Designing a nanobody against a DUF2129 domain-containing protein

The target was a DUF2129 domain-containing protein from Candidatus Izimaplasma, possibly just one domain of it. The site was a face of beta strands with adjoining loops, rich in isoleucine and tyrosine and bordered by charged residues.

Target sequence: MIKRKSLIVHFRTPKAVKLIENISPVIYYNKKRRYAICYVNEQEQEAKTNELRAIKLVKRVEESLVITDEYQIDFDVK

Starting nanobody, the binder: QVQLVESGGGLAQAGGSLRLSCAASGRTISTYNMAWFRQPPGKEREFVAAGNADDGSTYYADSVKGRFTISRDNAKNTVYLQMNSLKPEDTAVYYCAAFRVDPYSPLIIYWYWGQGTQVTVSS

Computed backbone of the complex, before any changes:
């Protein structure tokens, strides 16, 4: 089973996005809420989290739950 | 309840082009972020490209920038990956994915995956 993790990288200004991209692939960016989602392998997660947190323009880094379609239930579509 | 079916894979020569399609059913894709991932032989699945449903922004892995283009046609409920300047290293099973961030918590991400289409690039 391939284990996949997403990191939620909260940033202070949009200038952070390029710095974040140098560390890990960004797959989604929300300008209004000021966060990026990075895709990481489980083996790299701790190292990438530490590198991201060292960026001055990064507020915090959180781990997300990845829900696969095999076990997915209806999500909120309202 | 979105179902994704990839097509357009096959055998290509190095330097050639292929266009992958991902047909969605069950729901319209207009509010979903759409992505392509790939799994090379004996390697973990890796990110290829994504399109942001909110503002139309696109994102690419460094290894494919300038060569691959993700696009969507909401009227056909279909996402494409145009692959140009193919290299043997692009050989992989390519997966279409849809994802949506929970409106109340960015910690919760819902993913829907296709079953994959094989791309083989010979040298």
């Amino acid at each position: 089973m391939i284990k996949r993790k997403s990191l939620i990288v909260h940033f202070r200004t949009p200038k952070a996005v390029k710095l974040i991209e140098n560390i890990s692939p960004v797959i989604y960016y929300n300008k209004k809420r000021r966060y990026a989602i990075c895709y990481v392998n489980e083996q790299e997660q701790e190292a990438k989290t530490n590198e991201l947190r060292a960026i001055k323009l990064v507020k915090r880094v959180e781990e997300s739950l990845v829900i696969t379609d095999e076990y997915q239930i209806d999500f909120d579509v309202k | 309840q979105v179902q994704l079916v990839e097509s357009g894979g096959g055998l290509a020569q190095a330097g050639g082009s292929l266009r992958l399609s991902c047909a969605a059913s069950g729901r319209t894709i207009s509010t979903y972020n759409m992505a392509w991932f790939r799994q090379p032989p004996g390697k973990e699945r890796e990110f290829v490209a994504a399109g942001n449903a909110d503002d139309g922004s696109t994102y690419y892995a460094d290894s494919v920038k300038g060569r691959f283009t993700i696009s969507r046609d909401n009227a056909k409920n279909t996402v494409y990956l145009q692959m140009n300047s193919l290299k043997p290293e692009d050989t992989a099973v390519y997966y279409c994915a849809a994802f949506r961030v929970d409106p109340y918590s960015p910690l919760i991400i819902y993913w829907y995956w296709g079953q994959g289409t094989q791309v083989t690039v010979s040298s």

The structures and the changes in binding described here were all computed, not measured. Numbering runs sequentially along each chain rather than following an antibody scheme. Every substitution was made in the binder, and each candidate was compared with the template, the best design up to that point.

Candidate 1. Leucine 107 to tyrosine changed a CDR3 residue that lay against target Ile8 and Glu62 and shared a backbone hydrogen bond with target Leu65. The takeaway from the prediction was that binding deteriorated. The tyrosine kept those contacts and added a hydrogen bond to target Glu62, so the contacts did not explain the decline.

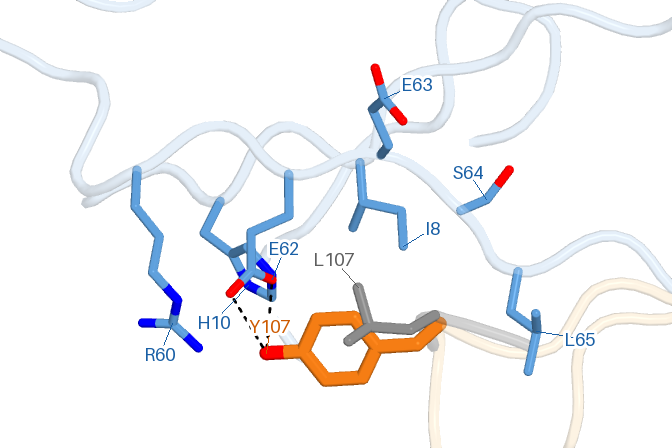
Leucine 107 to tyrosine near target Ile8, Glu62 and Leu65, with the old side chain gray, the new one orange and target residues blue. Each close-up shows one of several predicted models, with close polar atoms joined by dashes; only those that persist from model to model count as bonds in the text.

Candidate 2. Arginine 27 to serine and tyrosine 32 to leucine in CDR1 came with arginine 100 to asparagine and isoleucine 109 to phenylalanine in CDR3. Only Ile109 had steady contacts, packing against target Ile37 and Ser64 and pairing with the backbone of target Leu65 and Ile67. The set was predicted to be unfavorable. The phenylalanine exchanged target Ser64 for Ser6 and kept the pairing; no single substitution could be blamed.

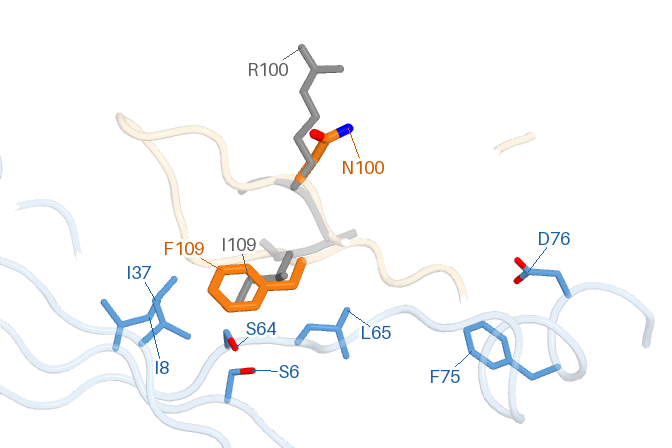
Isoleucine 109 to phenylalanine and arginine 100 to asparagine, with target Ser6, Ile37 and Ser64.

Candidate 3. The substitutions were tyrosine 32 to phenylalanine, asparagine 52 to arginine, isoleucine 108 to valine and tyrosine 112 to aspartate. Tyr32 had no steady partner, Asn52 in CDR2 met target Tyr28 and the Tyr29 backbone, and in CDR3 Ile108 touched target Ile67 and Tyr112 touched target Asp69. The modelled hold became looser. Arg52 hydrogen-bonded to target Tyr28 while binder Asp54 stopped doing so, and the new aspartate sat near target Asp69, where repulsion may have contributed.

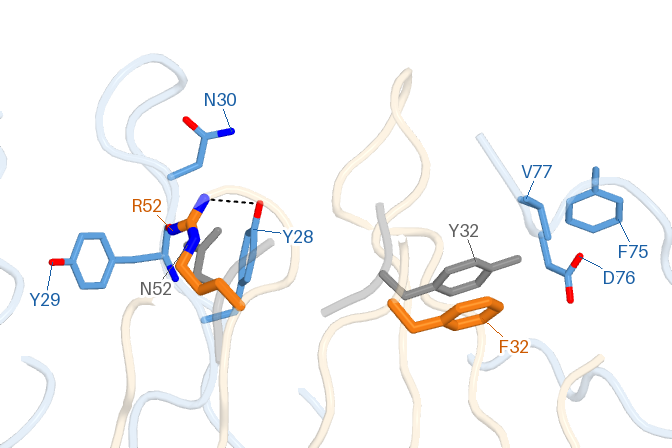
Asparagine 52 to arginine and tyrosine 32 to phenylalanine, with target Tyr28, Tyr29 and Phe75.

Candidate 4. Tyrosine 112 to leucine, on its own, replaced the ring resting on target Asp69. The predicted outlook for binding was neutral, and the template stayed. The leucine only grazed target Gln72, while binder Arg27 and Trp113 found contacts elsewhere, suggesting that the ring was dispensable.

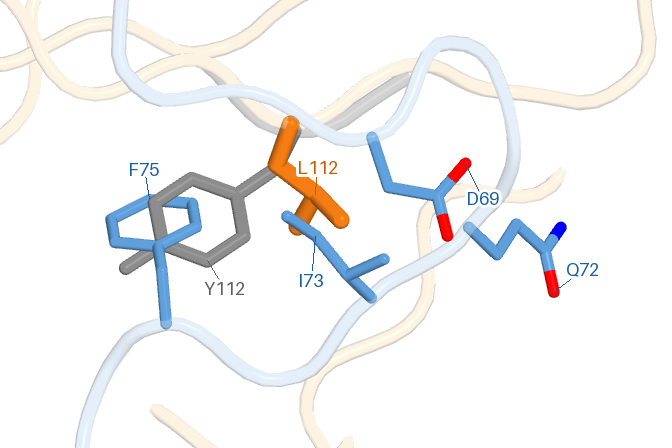
Tyrosine 112 to leucine near target Asp69 and Gln72.

Candidate 5. This combined tyrosine 32 to methionine, aspartate 55 to asparagine, tyrosine 104 to glutamate and tyrosine 112 to tryptophan. The first two had no steady contacts, Tyr104 brushed target Arg33, and Tyr112 lay on target Asp69. According to the prediction, the binder became worse at holding the target. Neither Glu104 nor Trp112 found a steady partner, and binder Trp111 lost its backbone hydrogen bond to target Asp69, a possible cost.

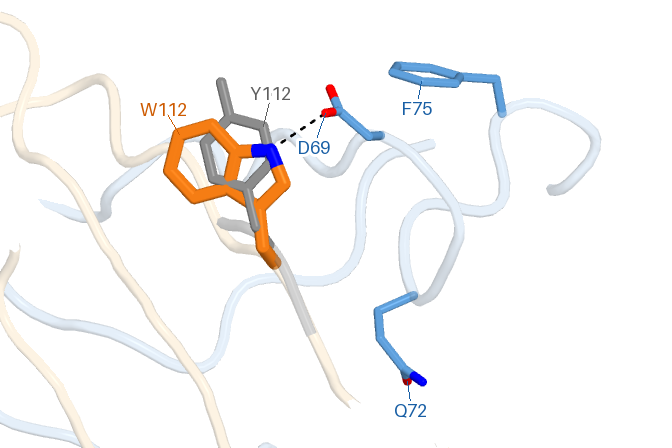
Tyrosine 112 to tryptophan near target Asp69, Gln72 and Phe75.

Candidate 6. Asparagine 52 to serine and tyrosine 110 to glutamate altered residues touching target Tyr28 and Tyr29, and target Ile67, respectively. Predicted binding held steady, leaving the template unchanged. Both new side chains made only glancing contact, but binder Arg45 gained a salt bridge and Trp113 a hydrogen bond to target Glu70, perhaps compensating.

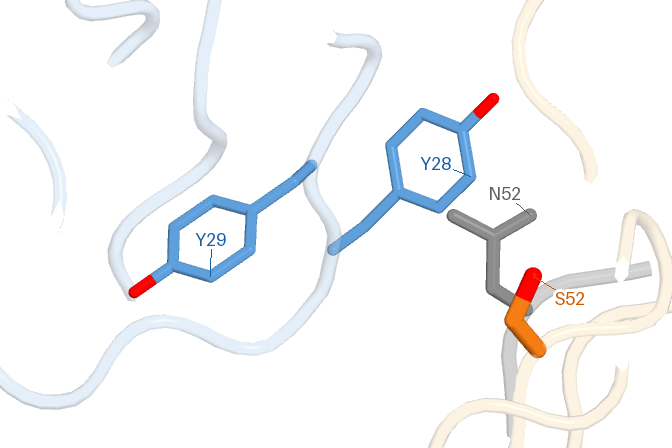
Asparagine 52 to serine beside target Tyr28 and Tyr29.

Candidate 7. Leucine 107 to isoleucine, isoleucine 108 to phenylalanine, isoleucine 109 to phenylalanine and tyrosine 110 to tryptophan remade the CDR3 stretch that ran along target Leu65 and Ile67 and reached target Ile8, Ile37, Glu62 and Ser64. The computed effect was unfavorable. Phe108 added packing against target Leu65 and Trp110 against target Phe75, but backbone bonds from binder 109 to target Leu65 and from binder 111 to target Asp69 disappeared. The combined bulk may have disturbed the pairing.

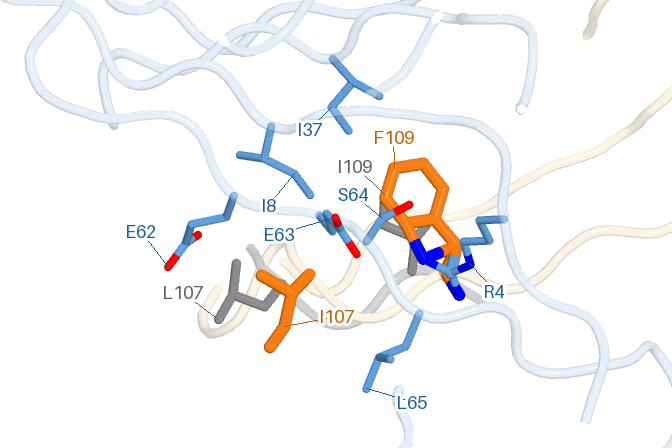
Isoleucine 109 to phenylalanine and leucine 107 to isoleucine, with target Ile8, Ile37, Glu62 and Leu65.

Candidate 8. Tyrosine 59 to tryptophan came with isoleucine 108 to asparagine. Tyr59, in CDR2, covered target Ile27, Tyr28 and Tyr29 and hydrogen-bonded to the Tyr29 backbone; Ile108 touched target Ile67. The modelled hold was neither tighter nor looser, so neither was kept. The tryptophan shifted toward target Val17, Glu21 and Val26, and binder Lys65 formed a salt bridge with target Glu21. Asn108 had no steady partner and its neighbors lost contacts, so gains and losses may have cancelled.

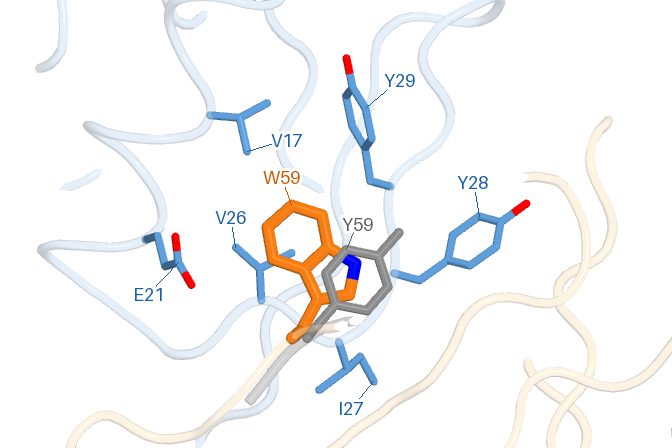
Tyrosine 59 to tryptophan among target Val17, Glu21, Val26 and Tyr29.

Candidate 9. Phenylalanine 99 to tyrosine added a hydroxyl to the CDR3 ring lying against target Ile27 and Tyr28. The predicted outlook was strongly negative. No reliable bound arrangement emerged, so new contacts could not be read, but a polar group may be poorly tolerated on this hydrophobic patch.

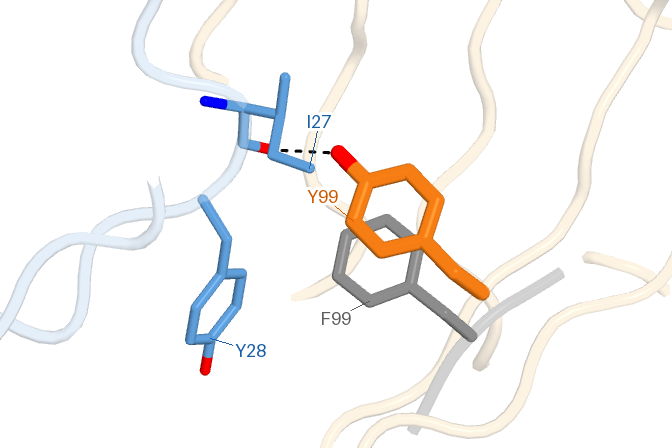
Phenylalanine 99 to tyrosine, with target Ile27 and Tyr28.

Candidate 10. Leucine 107 to arginine returned to the residue beside target Ile8 and Glu62. The prediction made the binder better at holding the target, and this became the template. The arginine packed against target Glu62 and Leu65, kept the Leu65 backbone bond and hydrogen-bonded to the backbone of target Glu63, although binder Ile109 lost its backbone pairing. No salt bridge appeared, but a flexible, positive side chain plausibly suited this acidic edge better than leucine or tyrosine.

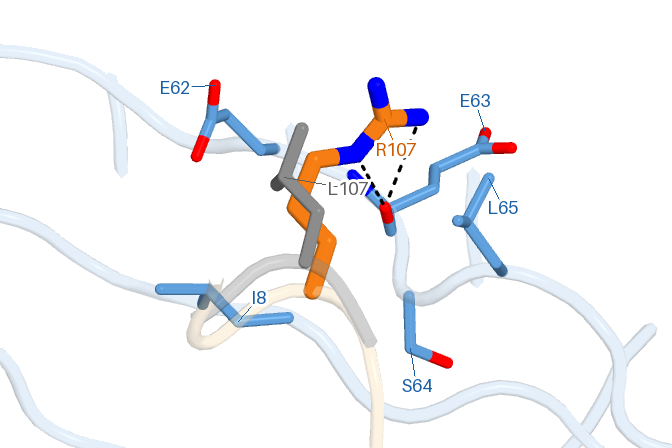
Leucine 107 to arginine near target Glu62, Glu63 and Leu65.

Candidate 11. Isoleucine 108 to phenylalanine was paired with tyrosine 110 to glutamate. In the new template, Ile108 only brushed target Leu65 and Tyr110 had no steady contact. Binding was expected to stay about the same, and the pair was not kept. Phe108 settled against target Leu65 and Glu110 grazed target Ile67, while binder Tyr59 lost contact with target Val26, apparently an even exchange.

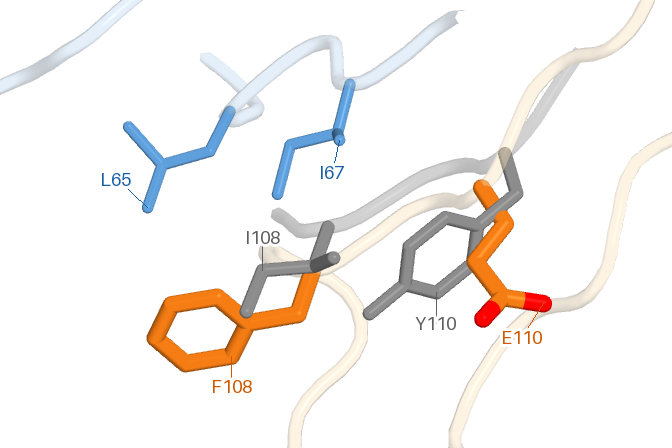
Isoleucine 108 to phenylalanine and tyrosine 110 to glutamate, with target Leu65 and Ile67.

Candidate 12. The substitutions were asparagine 33 to tyrosine, alanine 50 to isoleucine, tyrosine 104 to aspartate and proline 106 to tryptophan. Asn33 touched target Tyr28, Ala50 touched target Ile27, Tyr104 skimmed target Arg33, and Pro106 sat on target Ile8 and Tyr35. The prediction was highly unfavorable. The complex could not be modelled with confidence; enlarging three small interface residues at once may have crowded it.

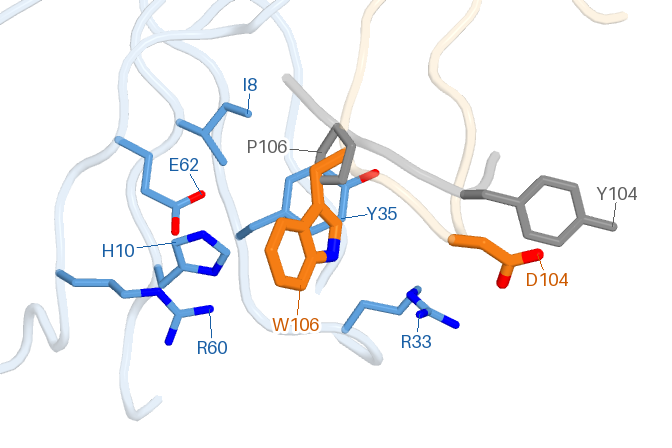
Proline 106 to tryptophan and tyrosine 104 to aspartate, with target Ile8, Arg33 and Tyr35.

Candidate 13. Tyrosine 59 to leucine came with isoleucine 108 to phenylalanine. Tyr59 spanned target Val26 through Tyr29, with its hydrogen bond to the Tyr29 backbone, and Ile108 lightly touched target Leu65. The predicted hold tightened, and both entered the template. Leu59 covered the same residues without the hydrogen bond, and Phe108 packed against target Leu65. Better nonpolar fit was a likely reason, though neither substitution was tested alone.

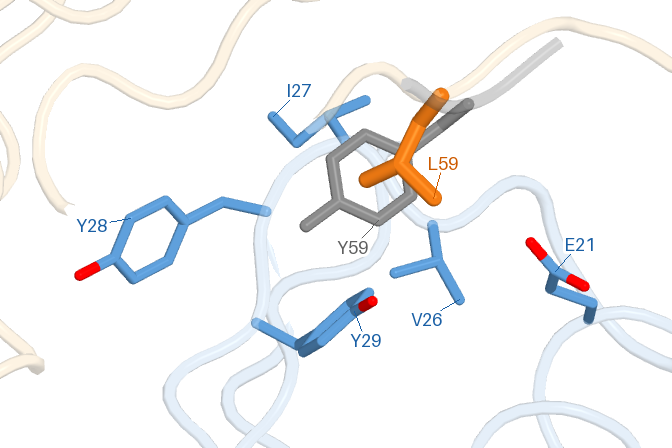
Tyrosine 59 to leucine beside target Val26, Ile27, Tyr28 and Tyr29.

Candidate 14. This combined threonine 31 to asparagine, leucine 59 to tyrosine, tyrosine 110 to glutamate and tryptophan 111 to glycine. Thr31 had no steady partner, Leu59 covered target Val26 through Tyr29, Tyr110 now lay against target Ile67, Ile73 and Phe75, and Trp111 against target Ile27. The computed outlook was much poorer. The binder shifted, target Ile27 lost both binder Trp111 and Phe99, and binder Arg107 let go of target Glu62 and the Leu65 backbone. Removing the tryptophan ring was a plausible cause, not isolated here.

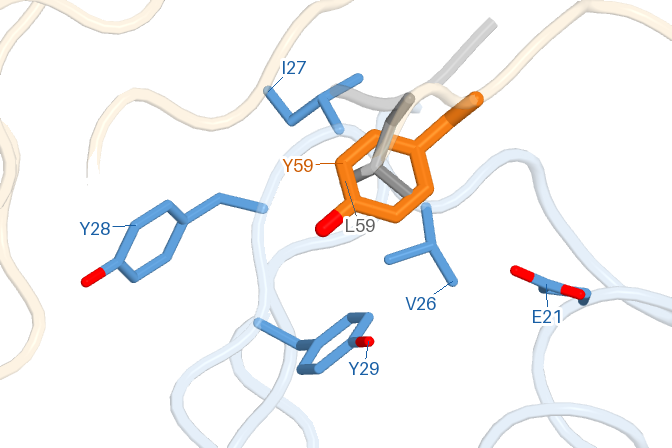
Leucine 59 to tyrosine beside target Val26, Ile27 and Tyr29.

Candidate 15. Arginine 100 to tryptophan, valine 101 to isoleucine, aspartate 102 to serine and tyrosine 110 to glutamate all fell in CDR3. Arg100 had no steady contact, Val101 met target Tyr28, Tyr35 and Ile37, Asp102 grazed target Phe75, and Tyr110 met target Ile67, Ile73 and Phe75. The binder was predicted to hold the target better, and all four joined the template. Only Ile101 kept steady contacts, with target Tyr28 and Ile37, and binder Asn52 lost its bond to the target Tyr29 backbone. The contacts did not account for the gain.

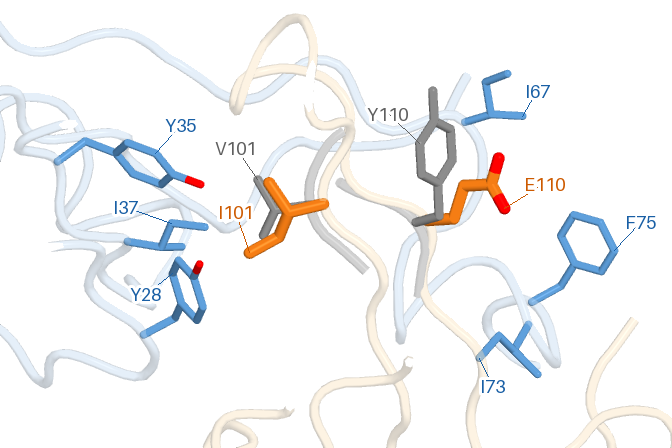
Valine 101 to isoleucine and tyrosine 110 to glutamate, with target Tyr28, Ile37, Ile67 and Phe75.

Candidate 16. The substitutions were asparagine 52 to arginine, isoleucine 101 to leucine, proline 103 to tyrosine and tryptophan 111 to leucine. Asn52 touched target Tyr28, Ile101 touched target Tyr28 and Ile37, Pro103 brushed target Arg33, and Trp111 rested on target Ile27. Predicted binding deteriorated sharply. No dependable complex was obtained, perhaps because several contacts around target Ile27 and Tyr28 changed together.

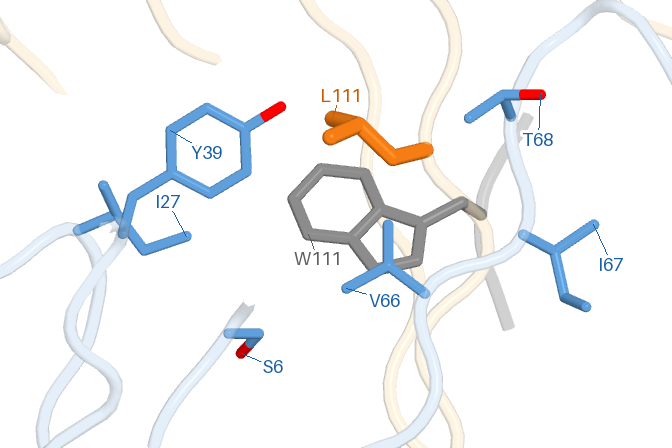
Tryptophan 111 to leucine, with target Ile27, Tyr39 and Val66.

Candidate 17. Tryptophan 111 to glycine, alone this time, removed the side chain lying on target Ile27. The modelled effect was very unfavorable. The binder moved, leaving the glycine in faint contact with target Tyr71 and Gln72. The large ring probably anchored the binder, and its loss could have been enough to explain candidate 14.

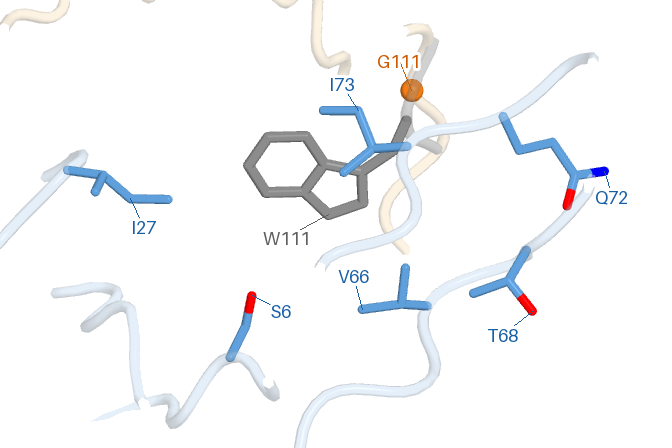
Tryptophan 111 to glycine, with target Ile27, Val66 and Gln72.

Candidate 18. Phenylalanine 99 to tyrosine was tried in the current template, where the ring still met target Ile27 and Tyr28. The predicted hold was looser, though less drastically than in candidate 9. The tyrosine packed against target Ile27 and hydrogen-bonded to its backbone but lost target Tyr28. Satisfying the hydroxyl seemed to cost useful packing.

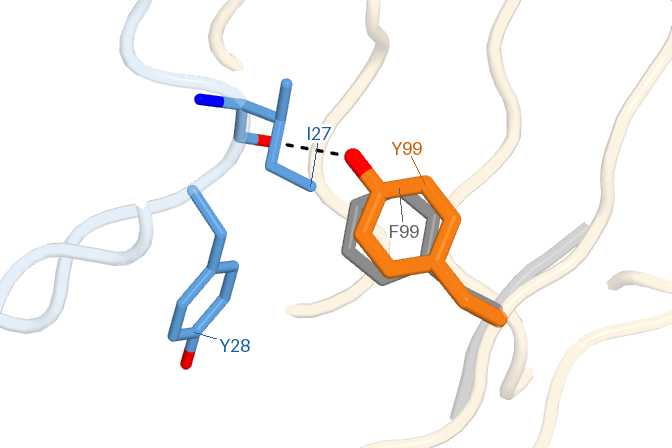
Phenylalanine 99 to tyrosine beside target Ile27 and Tyr28.

Candidate 19. Phenylalanine 99 to methionine put a flexible nonpolar chain in place of the ring against target Ile27 and Tyr28. The predicted outlook was negative. Methionine touched both residues, so hydrophobic contact alone seemed insufficient; together with the tyrosine results, this pointed to a preference for a rigid, unsubstituted ring.

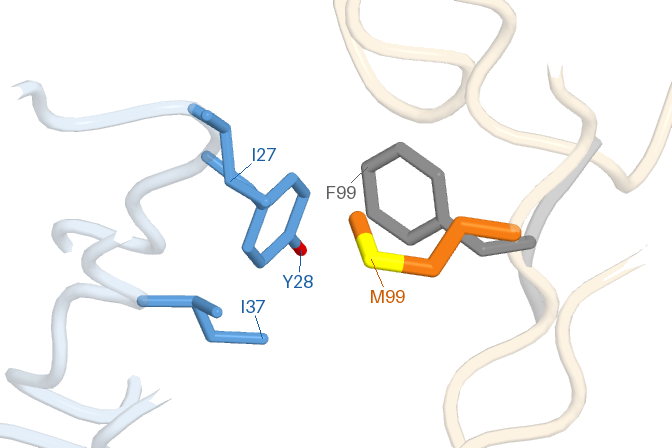
Phenylalanine 99 to methionine near target Ile27, Tyr28 and Ile37.

The best design overall was candidate 15, which carried Leu59, Trp100, Ile101, Ser102, Arg107, Phe108 and Glu110. It was predicted to bind far better than the starting nanobody, with a confidently modelled interface.

Final sequence: QVQLVESGGGLAQAGGSLRLSCAASGRTISTYNMAWFRQPPGKEREFVAAGNADDGSTLYADSVKGRFTISRDNAKNTVYLQMNSLKPEDTAVYYCAAFWISPYSPRFIEWYWGQGTQVTVSS

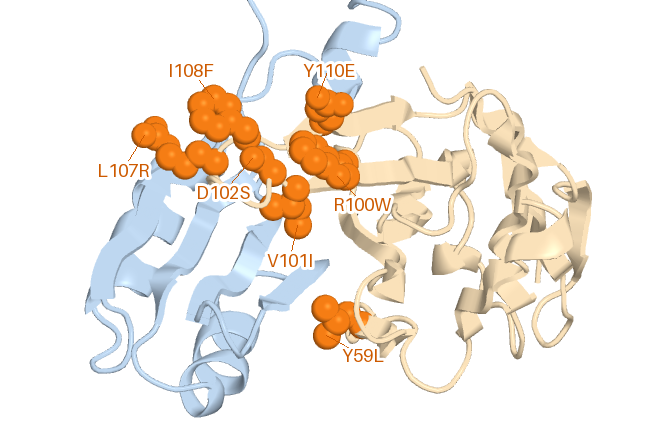
The whole final complex, with the target pale blue, the binder pale orange and side chains that differ from the start as orange spheres.

The predictions favored a binder that enclosed target Ile27 and Tyr28. Phenylalanine at binder position 99 and tryptophan at 111 were the best-supported requirements, backed by framework Phe47 on target Ile27 and by binder Asn33, Asn52 and Asp54 around target Tyr28. At binder position 107 they favored arginine, beside target Glu62 and Glu63. Leucine at 59, isoleucine at 101 and phenylalanine at 108 supplied further nonpolar packing, though each was favored only in combination, while the retained Pro106 and Ile109 covered target Ile8, Tyr35 and Ile37. Binder positions 110 and 112 did not appear to need aromatic rings.

The predictions argued against tyrosine or methionine at binder position 99, tyrosine at 107 and glycine at 111. Less directly, they argued against an acidic side chain beside target Asp69 and against enlarging several interface residues at once. An extra hydrogen bond did not in itself improve predicted binding, and preserving the close nonpolar fit appeared to matter more.